Engineer: Which surface of the target does the binder cover?

Analyst: A mostly helical face, with adjoining loops and the start of the chain, on a signal transduction protein with CBS domains from Thermoprotei. Every structure and outcome here is a computed prediction, with no measurement of binding behind it.

Engineer: The target, possibly one domain of that protein, is: MYVVRKVGELIKREPVTVSPSTSIRDAVKLMNERNVGSVVITDPEGRVLGIFTERDLVRVIAGDISLDSDIGSVMTKNPVVVFEEDPVSKAVTIMAERRIRHLPVVTRRGTLRGVITARDITETFKKYLDELGDVGD

The starting minibinder, our first incumbent, is: DDDDDDDDDEEEDLDELYDYLDRLAKLIAKRNGGNPKKLEKIDKRRDRAHKYLKKRPGDEDNDYAIYMFIMMLLHELLEIFMEAEEQ

Predicted starting complex, target first:
Amino acid sequence: MYVVRKVGELIKREPVTVSPSTSIRDAVKLMNERNVGSVVITDPEGRVLGIFTERDLVRVIAGDISLDSDIGSVMTKNPVVVFEEDPVSKAVTIMAERRIRHLPVVTRRGTLRGVITARDITETFKKYLDELGDVGD
Amino acid sequence: DDDDDDDDDEEEDLDELYDYLDRLAKLIAKRNGGNPKKLEKIDKRRDRAHKYLKKRPGDEDNDYAIYMFIMMLLHELLEIFMEAEEQ
Repeated sequence: MYVVRKVGELIKREPVTVSPSTSIRDAVKLMNERNVGSVVITDPEGRVLGIFTERDLVRVIAGDISLDSDIGSVMTKNPVVVFEEDPVSKAVTIMAERRIRHLPVVTRRGTLRGVITARDITETFKKYLDELGDVGD
Repeated sequence: DDDDDDDDDEEEDLDELYDYLDRLAKLIAKRNGGNPKKLEKIDKRRDRAHKYLKKRPGDEDNDYAIYMFIMMLLHELLEIFMEAEEQ
């Protein structure tokens, strides 16, 4: 049984990204099309500028902000990130302490490598515990 | 396949996680495994998590934070268990 140790090993899919000038409407359409709960806003070099989640959309709607507005105006700017070589425990601790469920993962150069989610972590850990139940007897 | 990670994860059962913690700790003790310094670090983190629980009872964001912190402790215990199995 292999237990993941580094954050990069938790990444399951290519990140979904938009530019800061993308409209909220188009970003949300992309989230729906890709079936993801967040998008990362990047610059042309692939560096993380922000993140926008379904929770942020609730705030946009509740605040009567036009969906034609640029996503850059409502994104969480300069979000907390982790490096792909960081230990898994660091990512989970950040999620717990900051109460965030979507965490961008970057390379050492600071370019976006992926996004890990609380669901990805819980599914991975529950899988390990199920396997241990069979072995630990 | 489905990456719909929204607020539904907040409904995870903390009692289930505490049960997993207890079971994994018993497995480590049974196997005579684990680095004492790593186990002490986990004990200190568990004690700190206990303190946070009592500071913020009933807050949904606090419940999420506790759930994720316990998940982190489970992962660290599993790493210790796997290291002991390699010996």

Each design edits the incumbent, the best binder so far, and is compared with it. Is the interaction likely to be reinforced by Glu10→Asp, Ala65→Ile and Glu79→Tyr?

Analyst: No, likely undermined. These edits shorten a loop acid and add bulk to the third helix. Neither binder can be placed reliably on the target, so contacts offer no explanation. The start remains the incumbent.

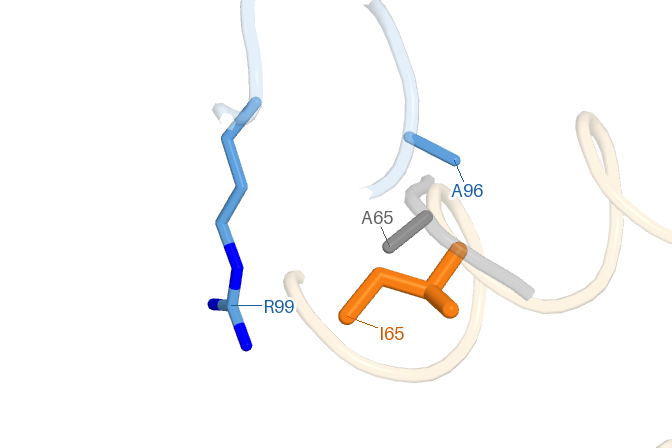
Ala65→Ile near target Ala96 and Arg99, with old side chains gray, new ones orange and target residues blue. The close-ups each come from a single predicted structure, whose polar contacts are dashed; a bond that most other predictions lack is treated as absent in the text.

Engineer: If the binder carried Tyr64→Phe and Phe69→Arg, would binding get stronger?

Analyst: Yes, it is predicted to, and both edits carry forward. A credible pose emerges, with Phe64 nestled among target Met95, Arg99, Ile100, Arg101 and Ala118, and Arg69 against target Ala96. Dropping the hydroxyl may suit that partly greasy pocket, but the credit is shared.

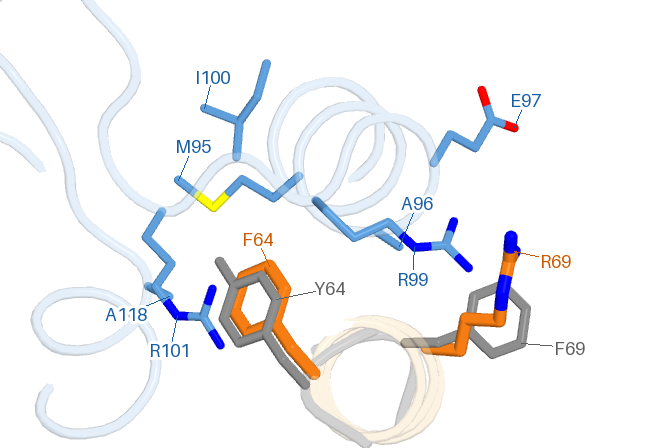
Tyr64→Phe and Phe69→Arg beside target Met95, Ala96, Arg99, Ile100 and Arg101.

Engineer: What happens to binding with Phe64→His, Tyr67→Gln and Glu79→Asp?

Analyst: It likely drops sharply, and the incumbent stays. The pose becomes uncertain. Phe64 had filled the pocket, Tyr67 had hydrogen-bonded to target Thr122, and Glu79 had grazed target Arg5. Changing both aromatic residues together may remove too much support.

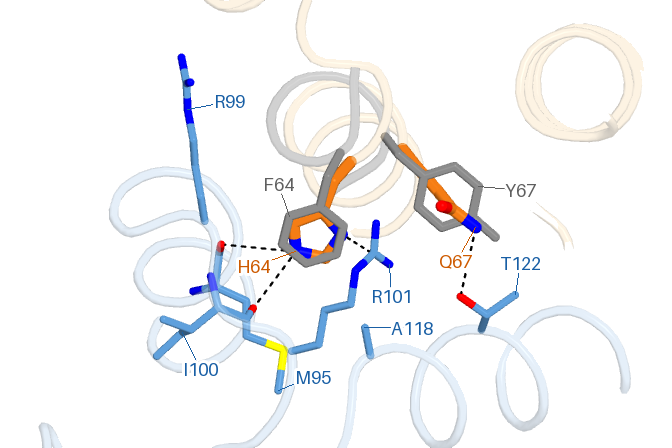
Phe64→His and Tyr67→Gln near target Met95, Arg101 and Thr122.

Engineer: How's binding affected by Glu11→Lys, Glu16→Tyr, Phe64→Met and Glu86→Arg?

Analyst: Very negatively in the prediction, with no dependable pose left. The edits remove Glu16's salt bridge to target Lys126 and the pocket's ring, and put a positive charge where Glu11 brushed target Arg119. Glu86 had no lasting contact. No single cause can be separated, and none carries forward.

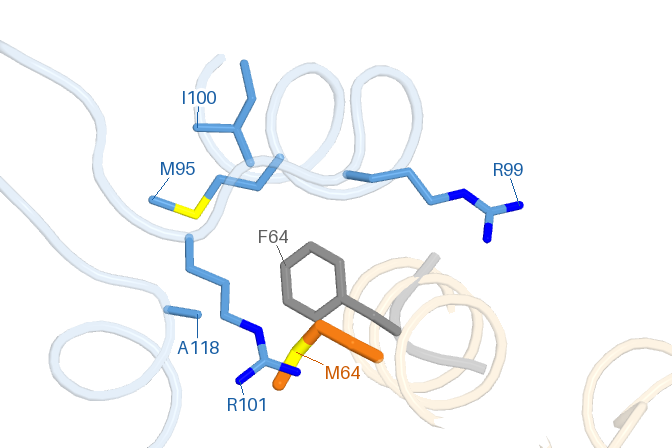
Phe64→Met among target Met95, Arg99, Ile100, Arg101 and Ala118.

Engineer: Are Tyr67→Gln and His75→Met likely to reinforce the interaction?

Analyst: No, they likely undermine it, so the incumbent holds. Met75 keeps histidine's contacts with target Val88 and Phe125 and adds Ser89 and Val92, but Gln67 loses the hydrogen bond to target Thr122. The binder shifts, giving up salt bridges to target Arg55 and Arg101 while gaining one to Lys126, perhaps a poor trade.

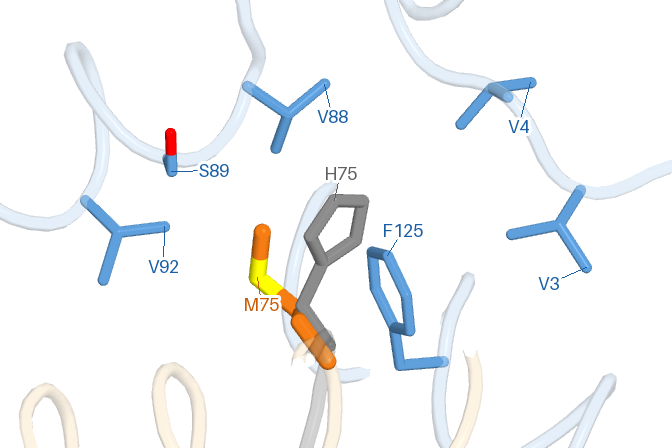
His75→Met near target Val88, Ser89, Val92 and Phe125.

Engineer: With Met72→Lys and His75→Phe, would binding get stronger?

Analyst: Yes, in the model, making this the incumbent. Position 72 trades contact with target Ser89 and Val92 for a hydrogen bond to Thr93. Phe75 leaves target Val88 to lie against Ile121, Phe125 and Tyr128, a plausible home for a nonpolar ring. The pose shifts, bringing binder Tyr20 and Leu24 onto target Phe125.

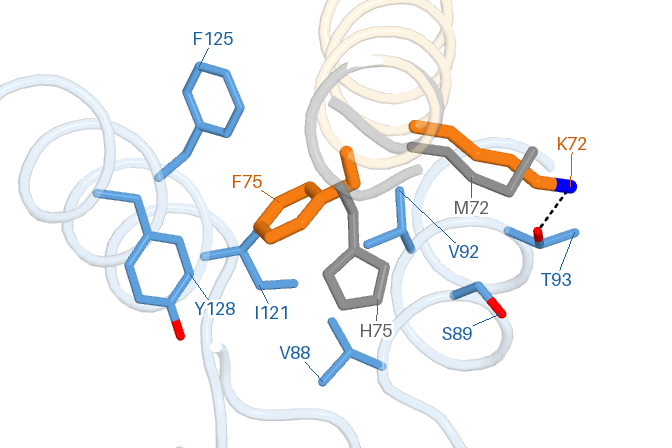
His75→Phe and Met72→Lys near target Thr93, Ile121, Phe125 and Tyr128.

Engineer: What happens to binding in the Lys26→Arg, Met71→Leu design?

Analyst: It likely goes down, so neither edit is kept. Position 26 stays off the interface, and Leu71 touches target Ile121 and Phe125 as methionine does. Binder Met68 loses target Ile121 while binder Tyr67 gains Thr122. These small changes don't clearly explain the decline.

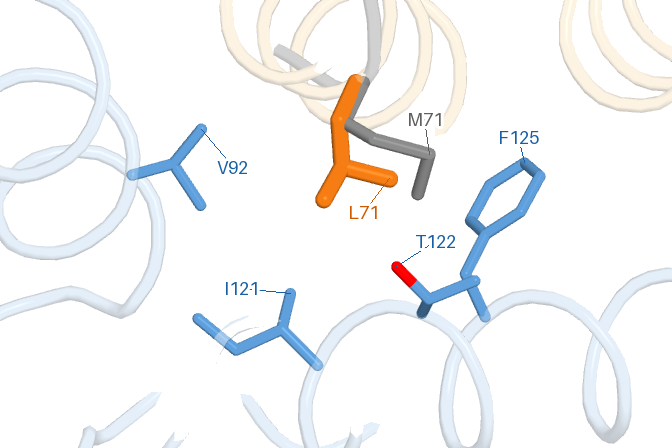
Met71→Leu beside target Ile121, Thr122 and Phe125.

Engineer: How's binding affected by Tyr20→Trp, Ala65→Ser, Met71→Leu and Glu79→Tyr?

Analyst: Positively, by prediction, and all carry forward. The larger Trp20 adds target Thr122 to its contacts with Phe125, Lys126 and Leu129. Ser65 gives up target Arg99 but hydrogen-bonds to Ala96's backbone. Tyr79, where glutamate only skimmed the target, rests on Val3 and Arg5 and hydrogen-bonds to Val4's backbone. Leu71 keeps methionine's partners, so the gain probably comes from the other edits.

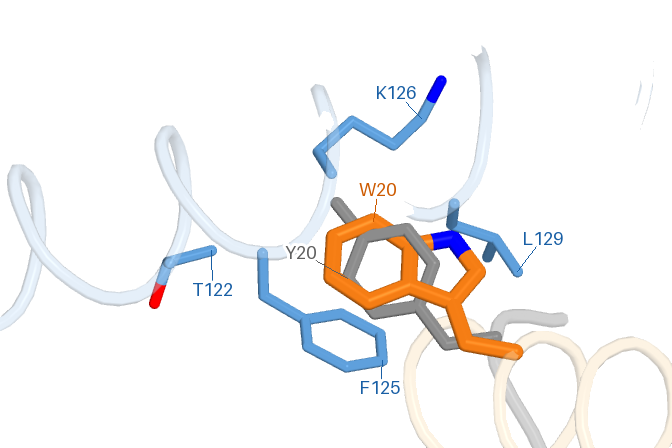
Tyr20→Trp against target Thr122, Phe125, Lys126 and Leu129.

Engineer: Is the interaction likely to be reinforced by Glu12→Asp, Glu16→Asp and Tyr79→Asn?

Analyst: No, likely undermined, and the incumbent stands. All these side chains get shorter and seem to fall out of reach. Asp12 loses the salt bridge to target Arg101, Asp16 a faint contact with target Lys126, and Asn79 the whole hold on target Val3, Val4 and Arg5.

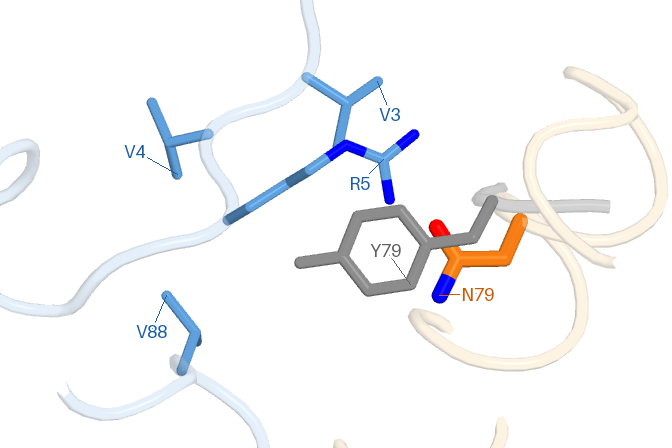
Tyr79→Asn near target Val3, Val4 and Arg5.

Engineer: If the binder carried Lys72→Gln and Leu78→Phe, would it bind more strongly?

Analyst: No, it is expected to weaken, so both are dropped. Gln72 keeps the hydrogen bond to target Thr93 and adds Val92. Phe78 adds target Met1 and Leu132 to leucine's Val3, Phe125 and Tyr128. However, binder Leu24 loses target Phe125, so the bigger ring may crowd its neighbours. More contact need not mean a better fit.

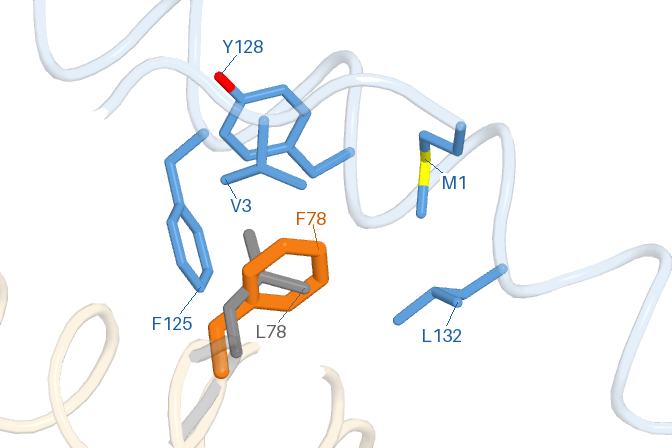
Leu78→Phe among target Met1, Val3, Phe125, Tyr128 and Leu132.

Engineer: What happens to binding with Glu10→Gln, Asp61→Tyr, Arg69→Lys and Leu71→Tyr?

Analyst: It likely goes down, leaving the incumbent in place. Removing the acids costs Glu10's salt bridge to target Arg119 and Asp61's to target Arg55 and Arg101. Lys69 only grazes target Ala96, and Tyr71 swaps target Ile121 for Thr122. The pose shifts and binder Trp20 loses target Thr122 and Phe125, possibly displaced by the bulky tyrosine at 71.

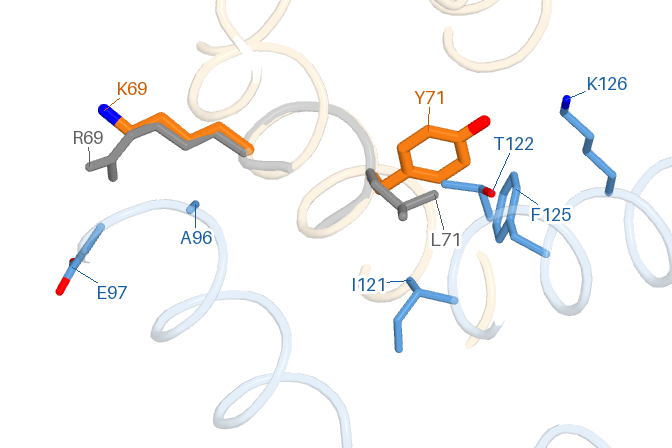
Leu71→Tyr and Arg69→Lys near target Ala96, Ile121, Thr122 and Phe125.

Engineer: How's binding affected by Glu60→Met and Phe64→His?

Analyst: It isn't, really, in the prediction, so the incumbent stays. Met60 forfeits a salt bridge to target Arg55. His64 loses target Ala118 but remains against Arg99, Ile100 and Arg101, and hydrogen-bonds to the backbone of Met95 and Ile100. Those bonds may compensate, which suggests histidine alone doesn't explain the earlier collapse.

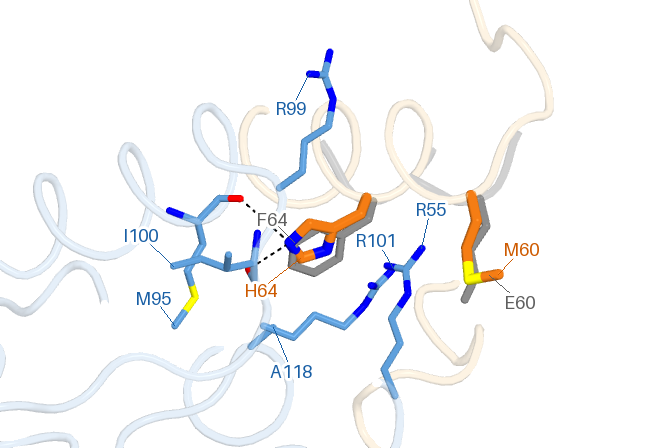
Phe64→His and Glu60→Met near target Arg55, Met95, Ile100 and Arg101.

Engineer: Are Phe64→Leu and Tyr79→Phe likely to reinforce the interaction?

Analyst: No, they likely undermine it and aren't kept. Leu64 no longer reaches target Met95 or Ala118, and lacks histidine's hydrogen bonds. Phe79 still lies on target Val3 and Arg5, but without a hydroxyl it loses the bond to Val4's backbone. Either loss could matter.

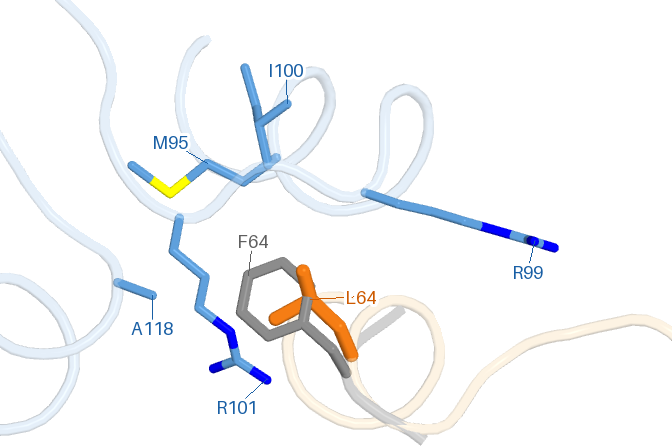
Phe64→Leu among target Met95, Arg99, Ile100, Arg101 and Ala118.

Engineer: With Arg31→Lys and Arg69→Lys, would binding get stronger?

Analyst: No, predicted binding stays about the same, and the incumbent remains. Position 31, in the first helix, lets go of target Val135, and position 69 loosens against target Ala96. Both keep their charge, and these peripheral contacts appear to contribute little.

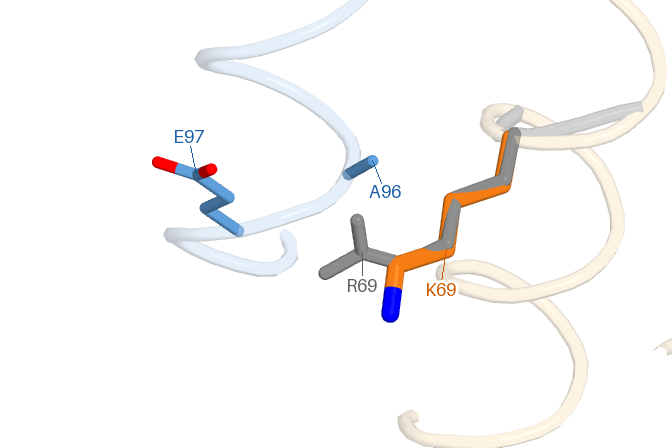
Arg69→Lys beside target Ala96 and Glu97.

Engineer: What happens to binding with Glu16→Gln, Arg23→His and Asp61→His?

Analyst: It likely stays put, as does the incumbent. Gln16 loses a slight touch on target Lys126. His23 keeps target Leu129 but not the salt bridge to Asp130. His61 trades bridges to target Arg55 and Arg101 for a backbone hydrogen bond to Arg99. These charge pairs seem dispensable, perhaps because water competes for them.

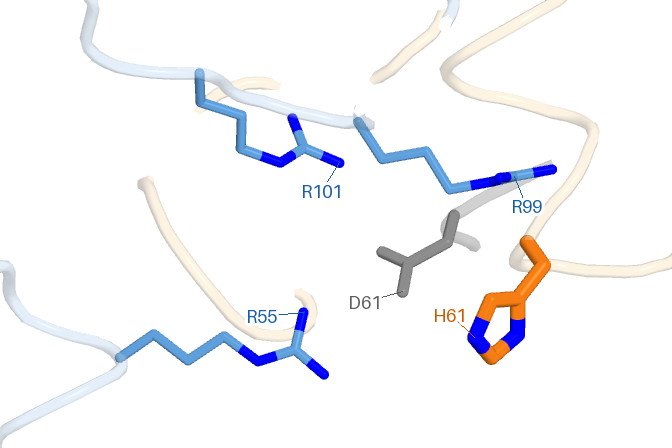
Asp61→His near target Arg55, Arg99 and Arg101.

Engineer: How's binding affected by Glu10→Gln, Leu24→Tyr, Met68→Ile and Met82→Thr?

Analyst: Very negatively, the model suggests, and none is kept. Gln10 loses the bridge to target Arg119, branched Ile68 misses target Met95, and the shorter Thr82 only skims target Met1 and Val3, where methionine sat firmly. Tyr24 adds target Leu129 and Leu132, but binder Trp20 comes off target Phe125. Disturbing several nonpolar contacts together may explain the large drop.

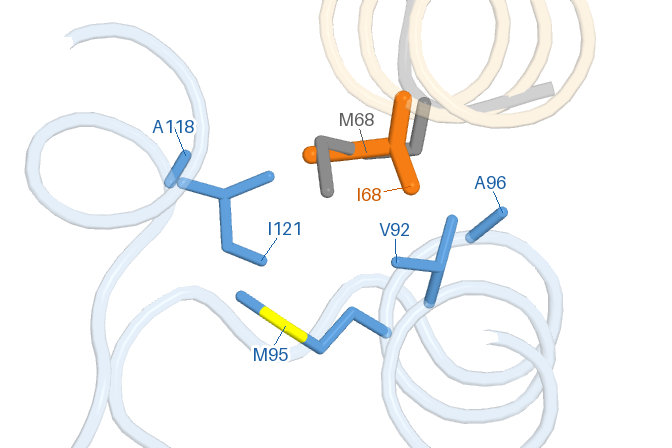
Met68→Ile among target Val92, Met95, Ala96 and Ala118.

Engineer: Is the interaction likely to be reinforced by His50→Arg, Asp61→Glu and Leu74→Ala?

Analyst: Yes, likely reinforced, and this becomes the incumbent. Position 50, in the second helix, stays clear of the target. Glu61 loses the bridges to target Arg55 and Arg101 and just brushes Arg99. Ala74 still touches target Phe125, and binder Tyr67 gains target Thr122. Less bulk at 74 might let the helix settle, but the contacts don't really explain the gain.

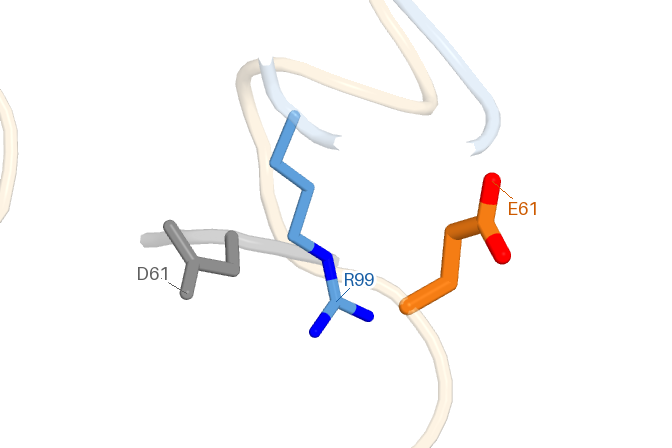
Asp61→Glu near target Arg99, with the old binder overlaid on the new pose.

Engineer: If the binder carried Leu27→Lys and Lys38→Glu, would binding get stronger?

Analyst: No, it is expected to stay about the same, so neither carries forward. Lys27 leans on target Leu132 as leucine does, probably through the carbon stretch of its side chain. Position 38 has no lasting target contact with either charge.

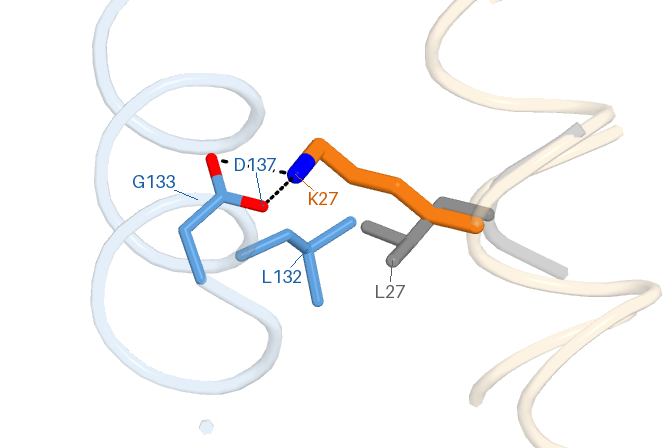
Leu27→Lys near target Leu132, Gly133 and Asp137.

Engineer: What happens to binding with Phe64→Leu, Leu71→Lys, Met82→Ile and Glu86→Gln?

Analyst: It likely falls steeply, and the incumbent stays. No trustworthy pose remains. The pocket loses its ring, and a charge replaces the leucine lying on target Ile121, Thr122 and Phe125, where burying it is probably costly. Met82's contacts with target Met1 and Val3 and Glu86's light touch on target Arg5 are also at stake, so blame can't be assigned.

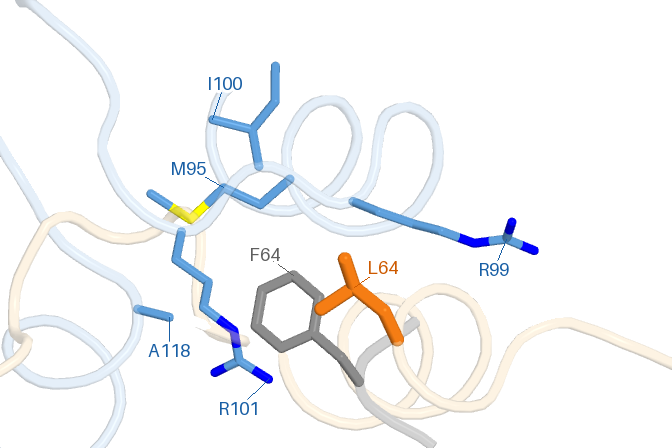
Phe64→Leu near target Met95, Arg101 and Ala118, with the variant overlaid on the earlier design's pose.

Engineer: Which design is best overall?

Analyst: The one that adds Arg50, Glu61 and Ala74 to the earlier Trp20, Phe64, Ser65, Arg69, Leu71, Lys72, Phe75 and Tyr79. It is predicted to bind far better than the start, with a confidently modelled interface.

Its sequence is: DDDDDDDDDEEEDLDELYDWLDRLAKLIAKRNGGNPKKLEKIDKRRDRARKYLKKRPGDEENDFSIYMRILKLAFELLYIFMEAEEQ

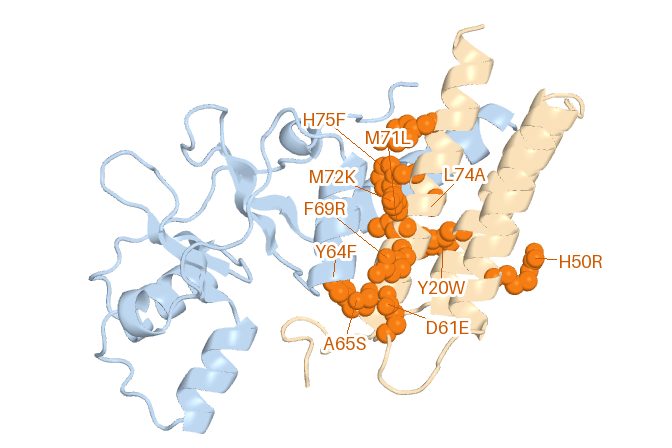
The whole final complex, with the target pale blue, the binder pale orange and side chains that differ from the start as orange spheres.

Engineer: What does this target want from a binder?

Analyst: The predictions favor a largely nonpolar face along the binder's third helix. Position 64 suits a ring in the pocket between target Met95 and Arg101: phenylalanine, with histidine tolerated in one setting. Met68 covers target Val92, Met95, Ala96 and Ala118. Around target Phe125, Leu71, Ala74, Phe75 and Leu78 meet Trp20 and Leu24 from the first helix. Tyr67 lies on target Thr122, while Tyr79 and Met82 cover the start of the target's chain.

The favored polar contacts are hydrogen bonds from Ser65 to target Ala96's backbone, Lys72 to target Thr93, and Tyr79 to target Val4's backbone. Glu12 retains a salt bridge to target Arg101, while the bridges from positions 23, 60 and 61 look expendable.

The predictions argue against leucine or methionine at 64, charge at 71, extra bulk at 24, 71 or 78, and shorter side chains at 12, 67, 79 or 82. Since those edits all came in groups, each warning is an inference.